Designing a minibinder against a GCN5-related N-acetyltransferase

The binder covered a mostly helical surface on a GCN5-related N-acetyltransferase from Bacteroidota. Two target helices and their neighboring loops presented exposed hydrophobic side chains, flanked by charged and polar ones, to a three-helix minibinder of 63 residues.

Target sequence: MSSISFEFCDFENPTHLTKLAELLNMYMADPMGDAPQLSKLQQLRLIDGLANHPSSFVLFQIYDNEVVGLATCFINFSTFKVKPYLNIHDFFVHPEYRGKGLSKSLMQELISISTSRDYCKITLEVREDNVVAQALYSSMGFEECQPNMLFWTKKL

Starting binder: SQLERDIEEFARRFRRIEERLRANGGRASPEDEAEMDEVVELAYRIIEASGSSRPISEAMRLA

All structures, and every judgment that a change strengthened, weakened or preserved binding, came from computation rather than experiment. Each variant was compared with the parent sequence, meaning the best design up to that point. Substitutions were always in the binder, and target residues are labeled as such.

1. The first variant combined F14M and M60E. F14, in helix 1, had rested against target L41, L44 and R45, while M60, in helix 3, had contacted target L44, R45 and D48. Predicted binding was reduced, and the parent was kept. No reliable bound arrangement emerged. Losing an aromatic ring could have contributed, as could placing a carboxylate beside target D48.

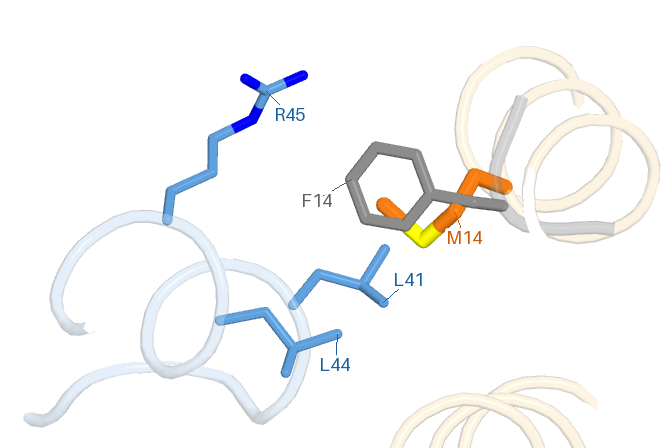
F14M is overlaid on the parent's pose near target L41, L44 and R45, with the old side chain gray, the new one orange and target residues blue. Only one of the repeated predictions is pictured each time, with dashes for its possible hydrogen bonds; the description keeps to bonds found in a majority of the models.

2. S53F and M60L both altered helix 3. S53 had only grazed target F11, E12 and A51, and M60 had lain across target L44, R45 and D48. Predicted affinity rose, and this variant became the parent. F53 reached target L17, I47 and D48 and made a backbone hydrogen bond to target E12, while L60 stayed against target R45 and D48. The ring plausibly covered surface that serine had left open, although the two substitutions were not separated.

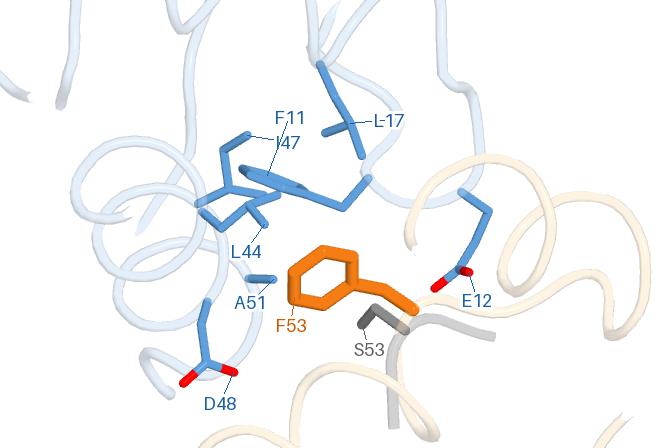
S53F is shown among target F11, E12, L17, I47, D48 and A51.

3. Next came L21E in helix 1 and M36Q in helix 2. L21 now had only marginal contact with target L41, and M36 lay against target K40 and L41. The pair gave a predicted gain and was carried forward. E21 hydrogen-bonded to target S39, and Q36 retained methionine's neighbors. Polar side chains may have suited this edge of the hydrophobic patch, where a hydroxyl was available as a partner.

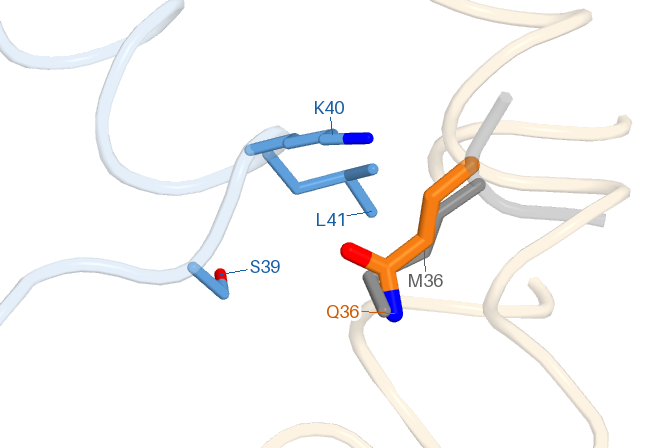
M36Q is shown beside target S39, K40 and L41.

4. E48A was paired with L60F. E48, in helix 2, had touched target P14, and L60 had contacted target R45 and D48. The result was a large predicted loss, so neither was retained. A48 scarcely reached target P14. F60 added contact with target L44, but F14 lost its own contact there, and E21 lost its hydrogen bond. The bulkier ring may have shifted the binder's seating.

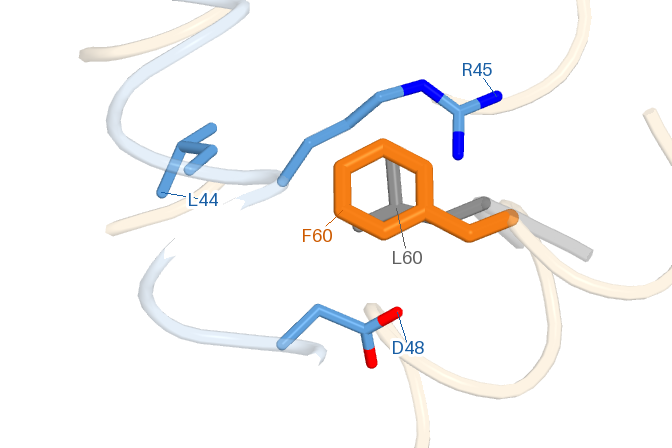
L60F is shown with target L44, R45 and D48.

5. Y44F and E48A changed helix 2, where Y44 had covered target P14 and L17 and E48 had also met P14. This combination was predicted to be deleterious and was dropped. F44 lay against target L17 and T18 instead, and A48 was almost out of reach of target P14. Uncovering that proline from both positions was a possible cause.

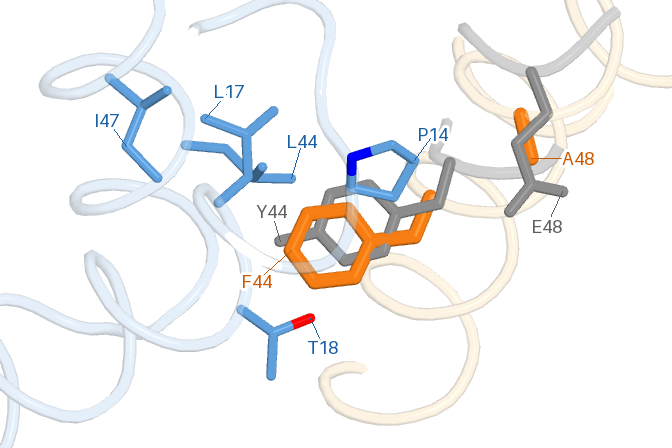
Y44F and E48A are shown near target P14, L17, T18, L44 and I47.

6. This variant carried F14L and S52R. F14 had spanned target L41, L44 and R45, while S52, in the loop before helix 3, had brushed target E12. Predicted affinity fell, and the parent stayed. L14 reached only target L41, R52 formed no salt bridge, and the bond from E21 to target S39 disappeared. Reduced coverage and the lost bond may have mattered together.

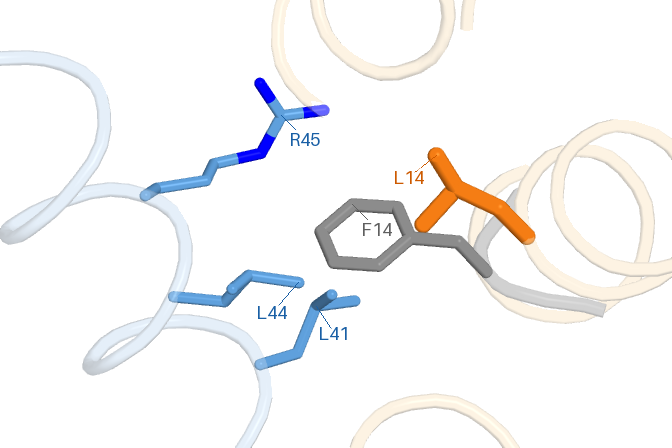
F14L is shown against target L41, L44 and R45.

7. E21R was combined with G51T. E21 had hydrogen-bonded to target S39, and loop residue G51 had lain just within reach of target E12. Predicted binding was sharply reduced, and both were discarded. R21 found no stable partner, T51 remained peripheral, and the salt bridge between E18 and target R45 was lost. Arginine may have been unwelcome on a surface bearing target K40 and R45, though replacing a loop glycine could also have strained the backbone.

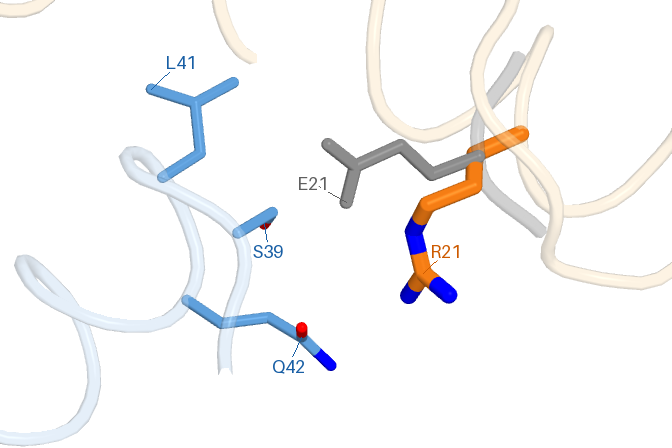
E21R is shown near target S39, L41 and Q42.

8. Y44L and S52K replaced the tyrosine over target P14 and L17 and the serine at the fringe of target E12. The pair was predicted to be neutral, leaving the parent in place. L44 of the binder kept contact with target P14, while K52 hardly engaged target E12. An aromatic ring therefore seemed dispensable at position 44.

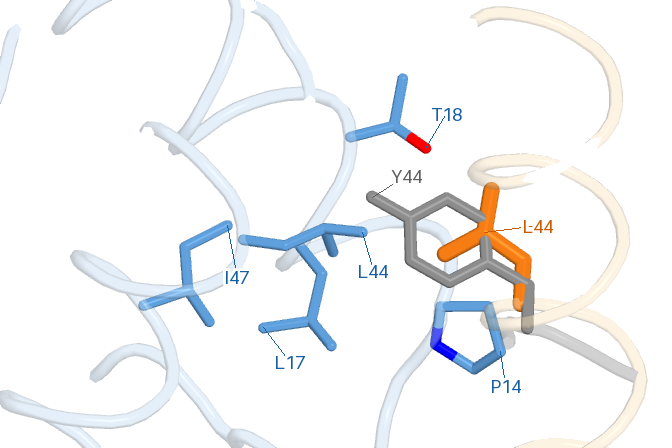
Y44L is shown with target P14, L17, T18, L44 and I47.

9. E18Y came with A63S. E18, in helix 1, had formed a salt bridge with target R45, which the terminal A63 only skimmed. Predicted affinity fell steeply, and the variant was set aside. Neither Y18 nor S63 made much contact with that arginine, and F14 lost contact with target L44. Removing the charge pair was the likelier cause, since position 63 was peripheral before and after.

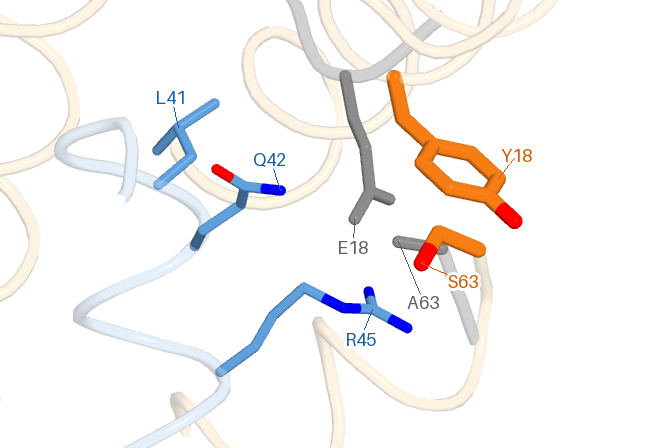
E18Y and A63S are shown with target L41, Q42 and R45.

10. I17A alone shortened a helix 1 side chain that had rested on target L41. It was predicted to be beneficial and entered the parent sequence. A17 still touched target L41, while V40 gained contact with target K40 and L60 lost its packing against target R45. These shifts did not clearly explain the result; alanine's preference for helices or relief of crowding might have helped.

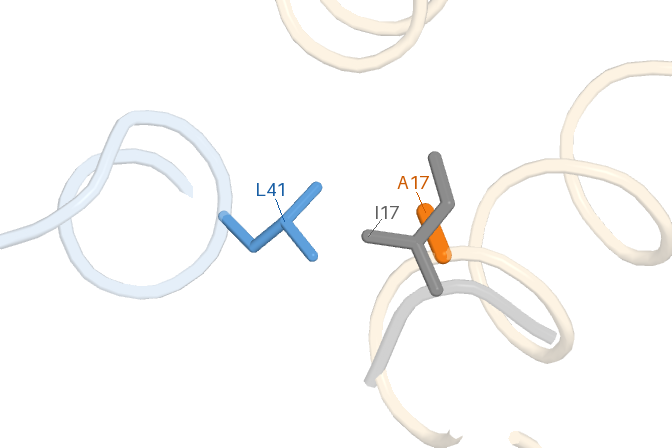
I17A is shown next to target L41.

11. S1G changed the N-terminal residue, which had no persistent contact with the target. Predicted binding was unchanged, and serine was retained. Glycine likewise stayed clear of the interface.

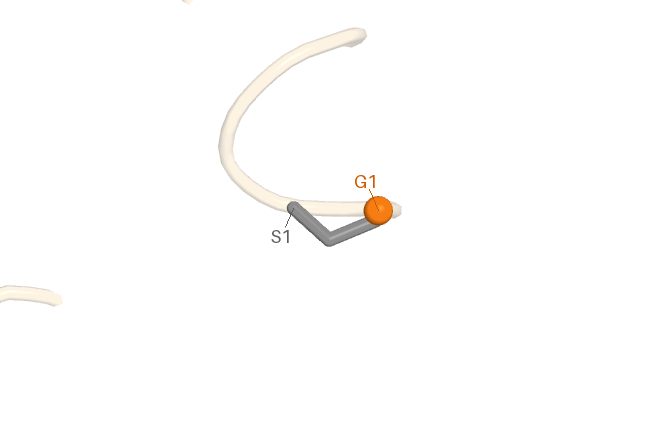
S1G is shown with no target residue close enough to draw.

12. S52A accompanied L60F. S52 had lightly touched target E12, and L60 had lain against target D48 with a backbone hydrogen bond to target R45. The change was expected to hurt and was not adopted. A52 remained marginal. F60 contacted target L44, R45 and D48, but its backbone bond was absent, as was one from Q36 to the backbone of target K40. As in variant 4, the ring may have gained contact at the expense of fit.

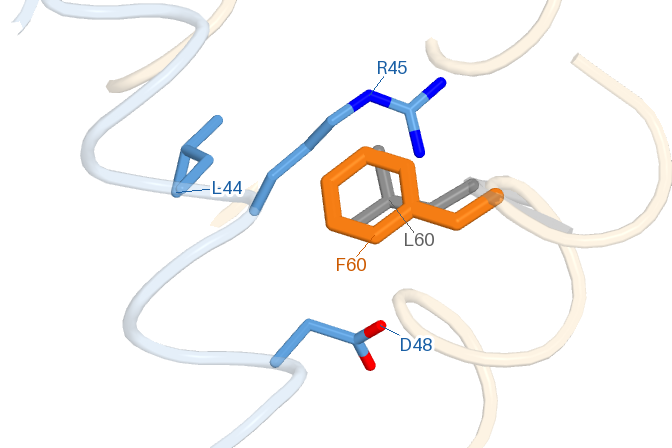
L60F is shown beside target L44, R45 and D48.

13. V40D and L60N replaced two hydrophobic residues. V40, in helix 2, had contacted target K40 and L44, and L60 had sat by target R45 and D48. A large predicted loss followed, and the parent was kept. The binder could not be placed with confidence. A carboxylate against target L44 would be costly to desolvate, and asparagine would offer less nonpolar surface than leucine, so either could have been responsible.

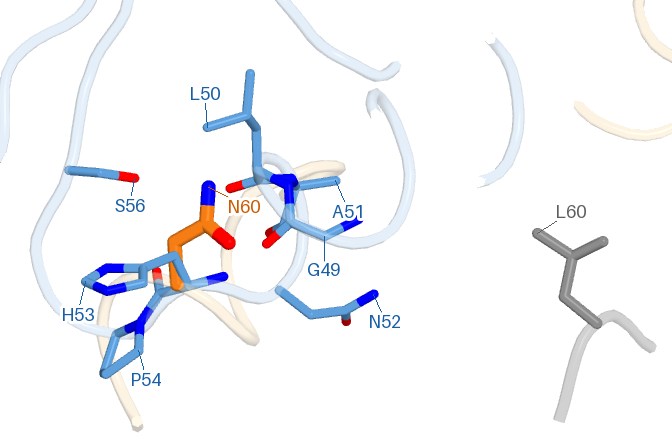
L60N is overlaid on the parent's pose, with target G49, L50, A51, N52, H53, P54 and S56 drawn.

14. F14I was tried with Q36M. F14 had covered target L41, L44 and R45, while Q36 had touched target K40 and L41 and hydrogen-bonded to the K40 backbone. Predicted affinity was about the same, so the parent stood. I14 reached only target L41, and M36 kept the packing without the bond. New contacts from E18 and E21 to target L41 may have compensated. Unlike variants 1 and 6, this one suggested that the ring at 14 could be spared in some contexts.

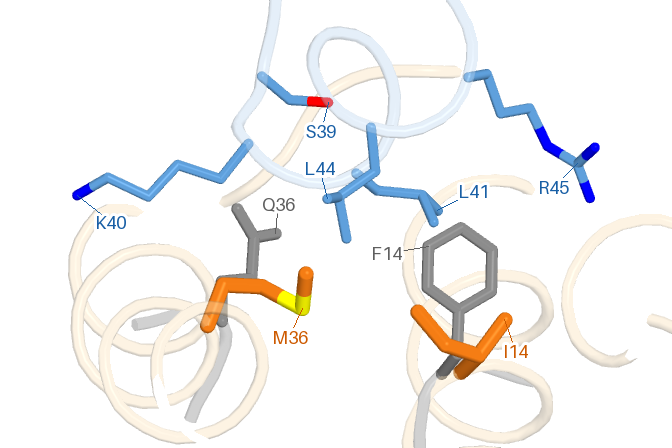
Q36M and F14I are shown with target S39, K40, L41, L44 and R45.

15. Q36E and F53R introduced charges. Q36 had engaged target K40 and L41, and F53 had lain on target L17, I47, D48 and A51. Together they were predicted to be neutral and were not carried forward. E36 touched only target L41. R53 left target L17 and I47 but formed salt bridges with target E12 and D48 and hydrogen bonds to target N52 and the A51 backbone. Polar interactions apparently replaced hydrophobic ones.

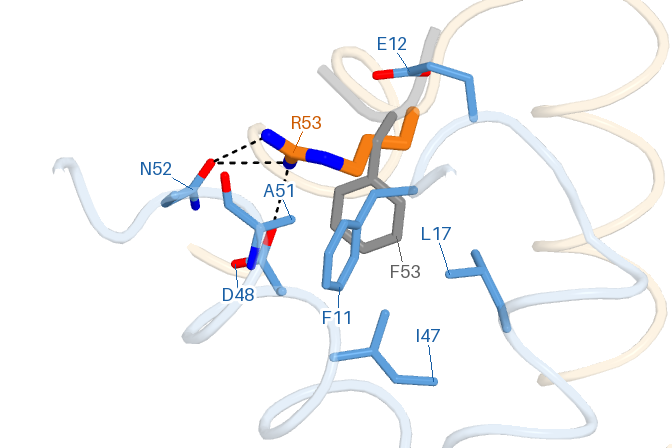
F53R is shown among target F11, E12, L17, I47, D48, A51 and N52.

16. E21R was paired with A43I. E21 had bonded to target S39, and A43, in helix 2, had sat against target L44. Predicted binding was greatly reduced, and neither was kept. No dependable complex was obtained. The charge reversal echoed variant 7, but a branched isoleucine might also have crowded target L44.

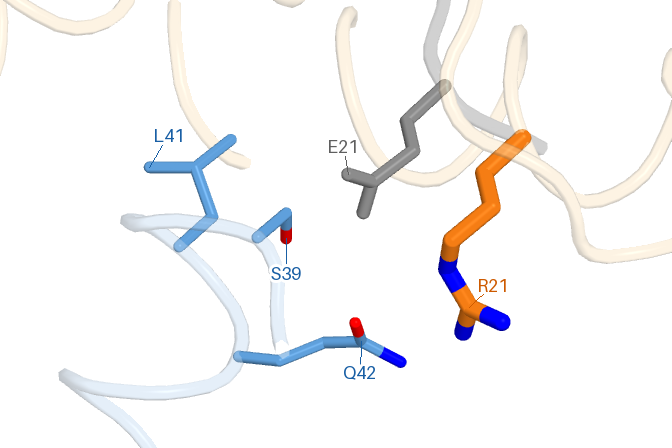
E21R is shown beside target S39, L41 and Q42.

17. F53R was then made alone, replacing the ring over target L17, I47, D48 and A51. Predicted binding was essentially unchanged, and F53 stayed. Arginine formed the same network as in variant 15, including salt bridges to target E12 and D48. This pocket thus seemed to accept either chemistry, and the comparison implied that Q36E had made little difference.

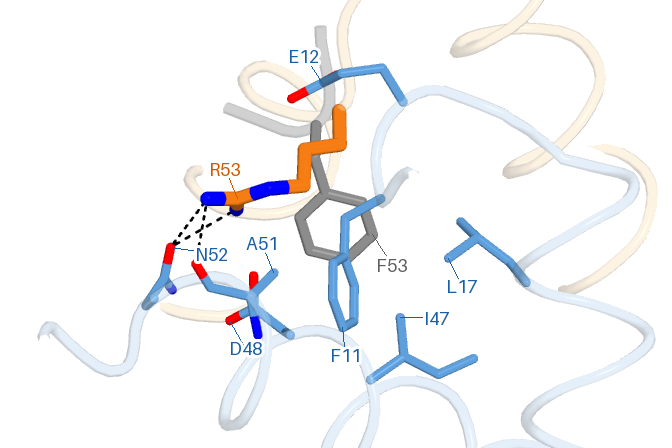
F53R is shown with target F11, E12, L17, I47, D48, A51 and N52.

18. A28L was combined with V40S. A28, in a loop, had made no lasting target contact, while V40 had touched target K40 and L44. Predicted binding was improved, giving a new parent. L28 just grazed target S39, and S40 contacted only target K40. Elsewhere, Q36 bonded to the backbone of target L41, V39 met that leucine, and S52 bonded to target E12, although D37 lost its salt bridge to target K40. A small, uncharged residue at 40 may have let helix 2 settle differently, but neither substitution was isolated.

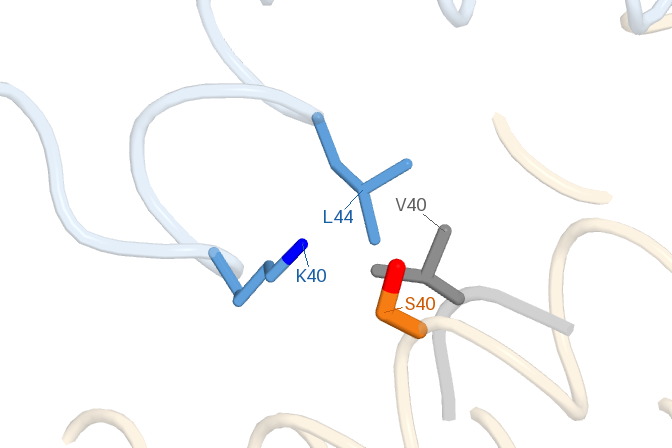
V40S is shown near target K40 and L44.

19. A17F and I47Y added aromatic bulk. A17 by now only brushed target L41, and I47, in helix 2, rested on target P14. Predicted affinity dropped markedly, and the parent was retained. F17 contacted target L41 and Y47 reached target P14 and L17, but F14 lost contact with target L44, and the hydrogen bonds from E21 to target S39 and from Q36 to target L41 vanished. The rings may have wedged the surfaces apart, consistent with the predicted benefit of shrinking position 17.

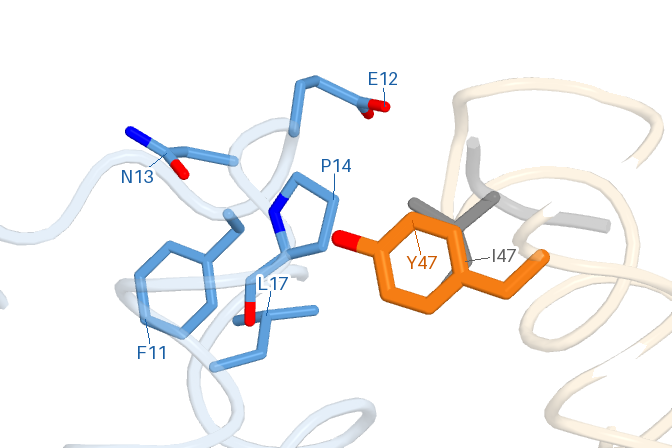
I47Y is shown near target F11, E12, N13, P14 and L17.

The best design overall was variant 18, carrying I17A, L21E, A28L, M36Q, V40S, S53F and M60L. Its interface was modelled confidently, and its predicted binding was far better than that of the starting binder.

Final binder: SQLERDIEEFARRFRRAEERERANGGRLSPEDEAEQDEVSELAYRIIEASGSFRPISEALRLA

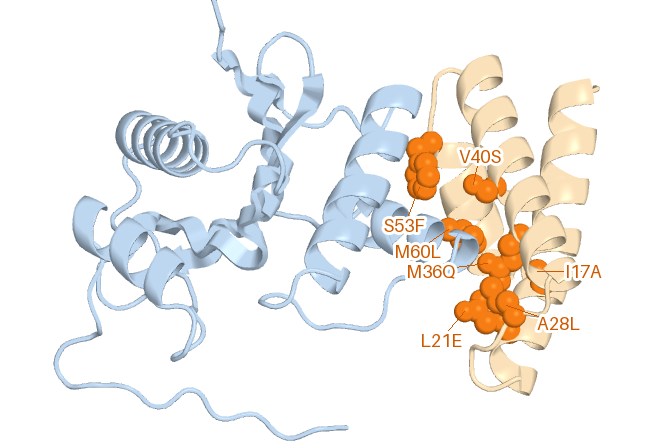
The final complex is shown with the target pale blue, the binder pale orange and the side chains that differ from the start as orange spheres.

The predictions favored a close hydrophobic fit over target L41 and L44, supplied by binder F10, F14, V39 and A43, with small, uncharged residues at 17 and 40. Around it they favored an acid at 18 for target R45, glutamate at 21 for target S39, and S57 bonding to target D48 and N52. Glutamine at 36 bonded to the target backbone, though it appeared replaceable. Farther along, they favored tyrosine or leucine at 44 beside I47 over target P14, phenylalanine or arginine at 53, and leucine at 60 against target R45 and D48.

The predictions argued against arginine at 21, loss of the acid at 18 or 48, aspartate at 40, extra bulk at 17, 43 or 47, and aromatic or polar residues at 60. Those cautions all came from paired substitutions, so individual blame remained uncertain. Overall, the models favored side chains that filled open space while preserving the surrounding salt bridge and hydrogen bonds.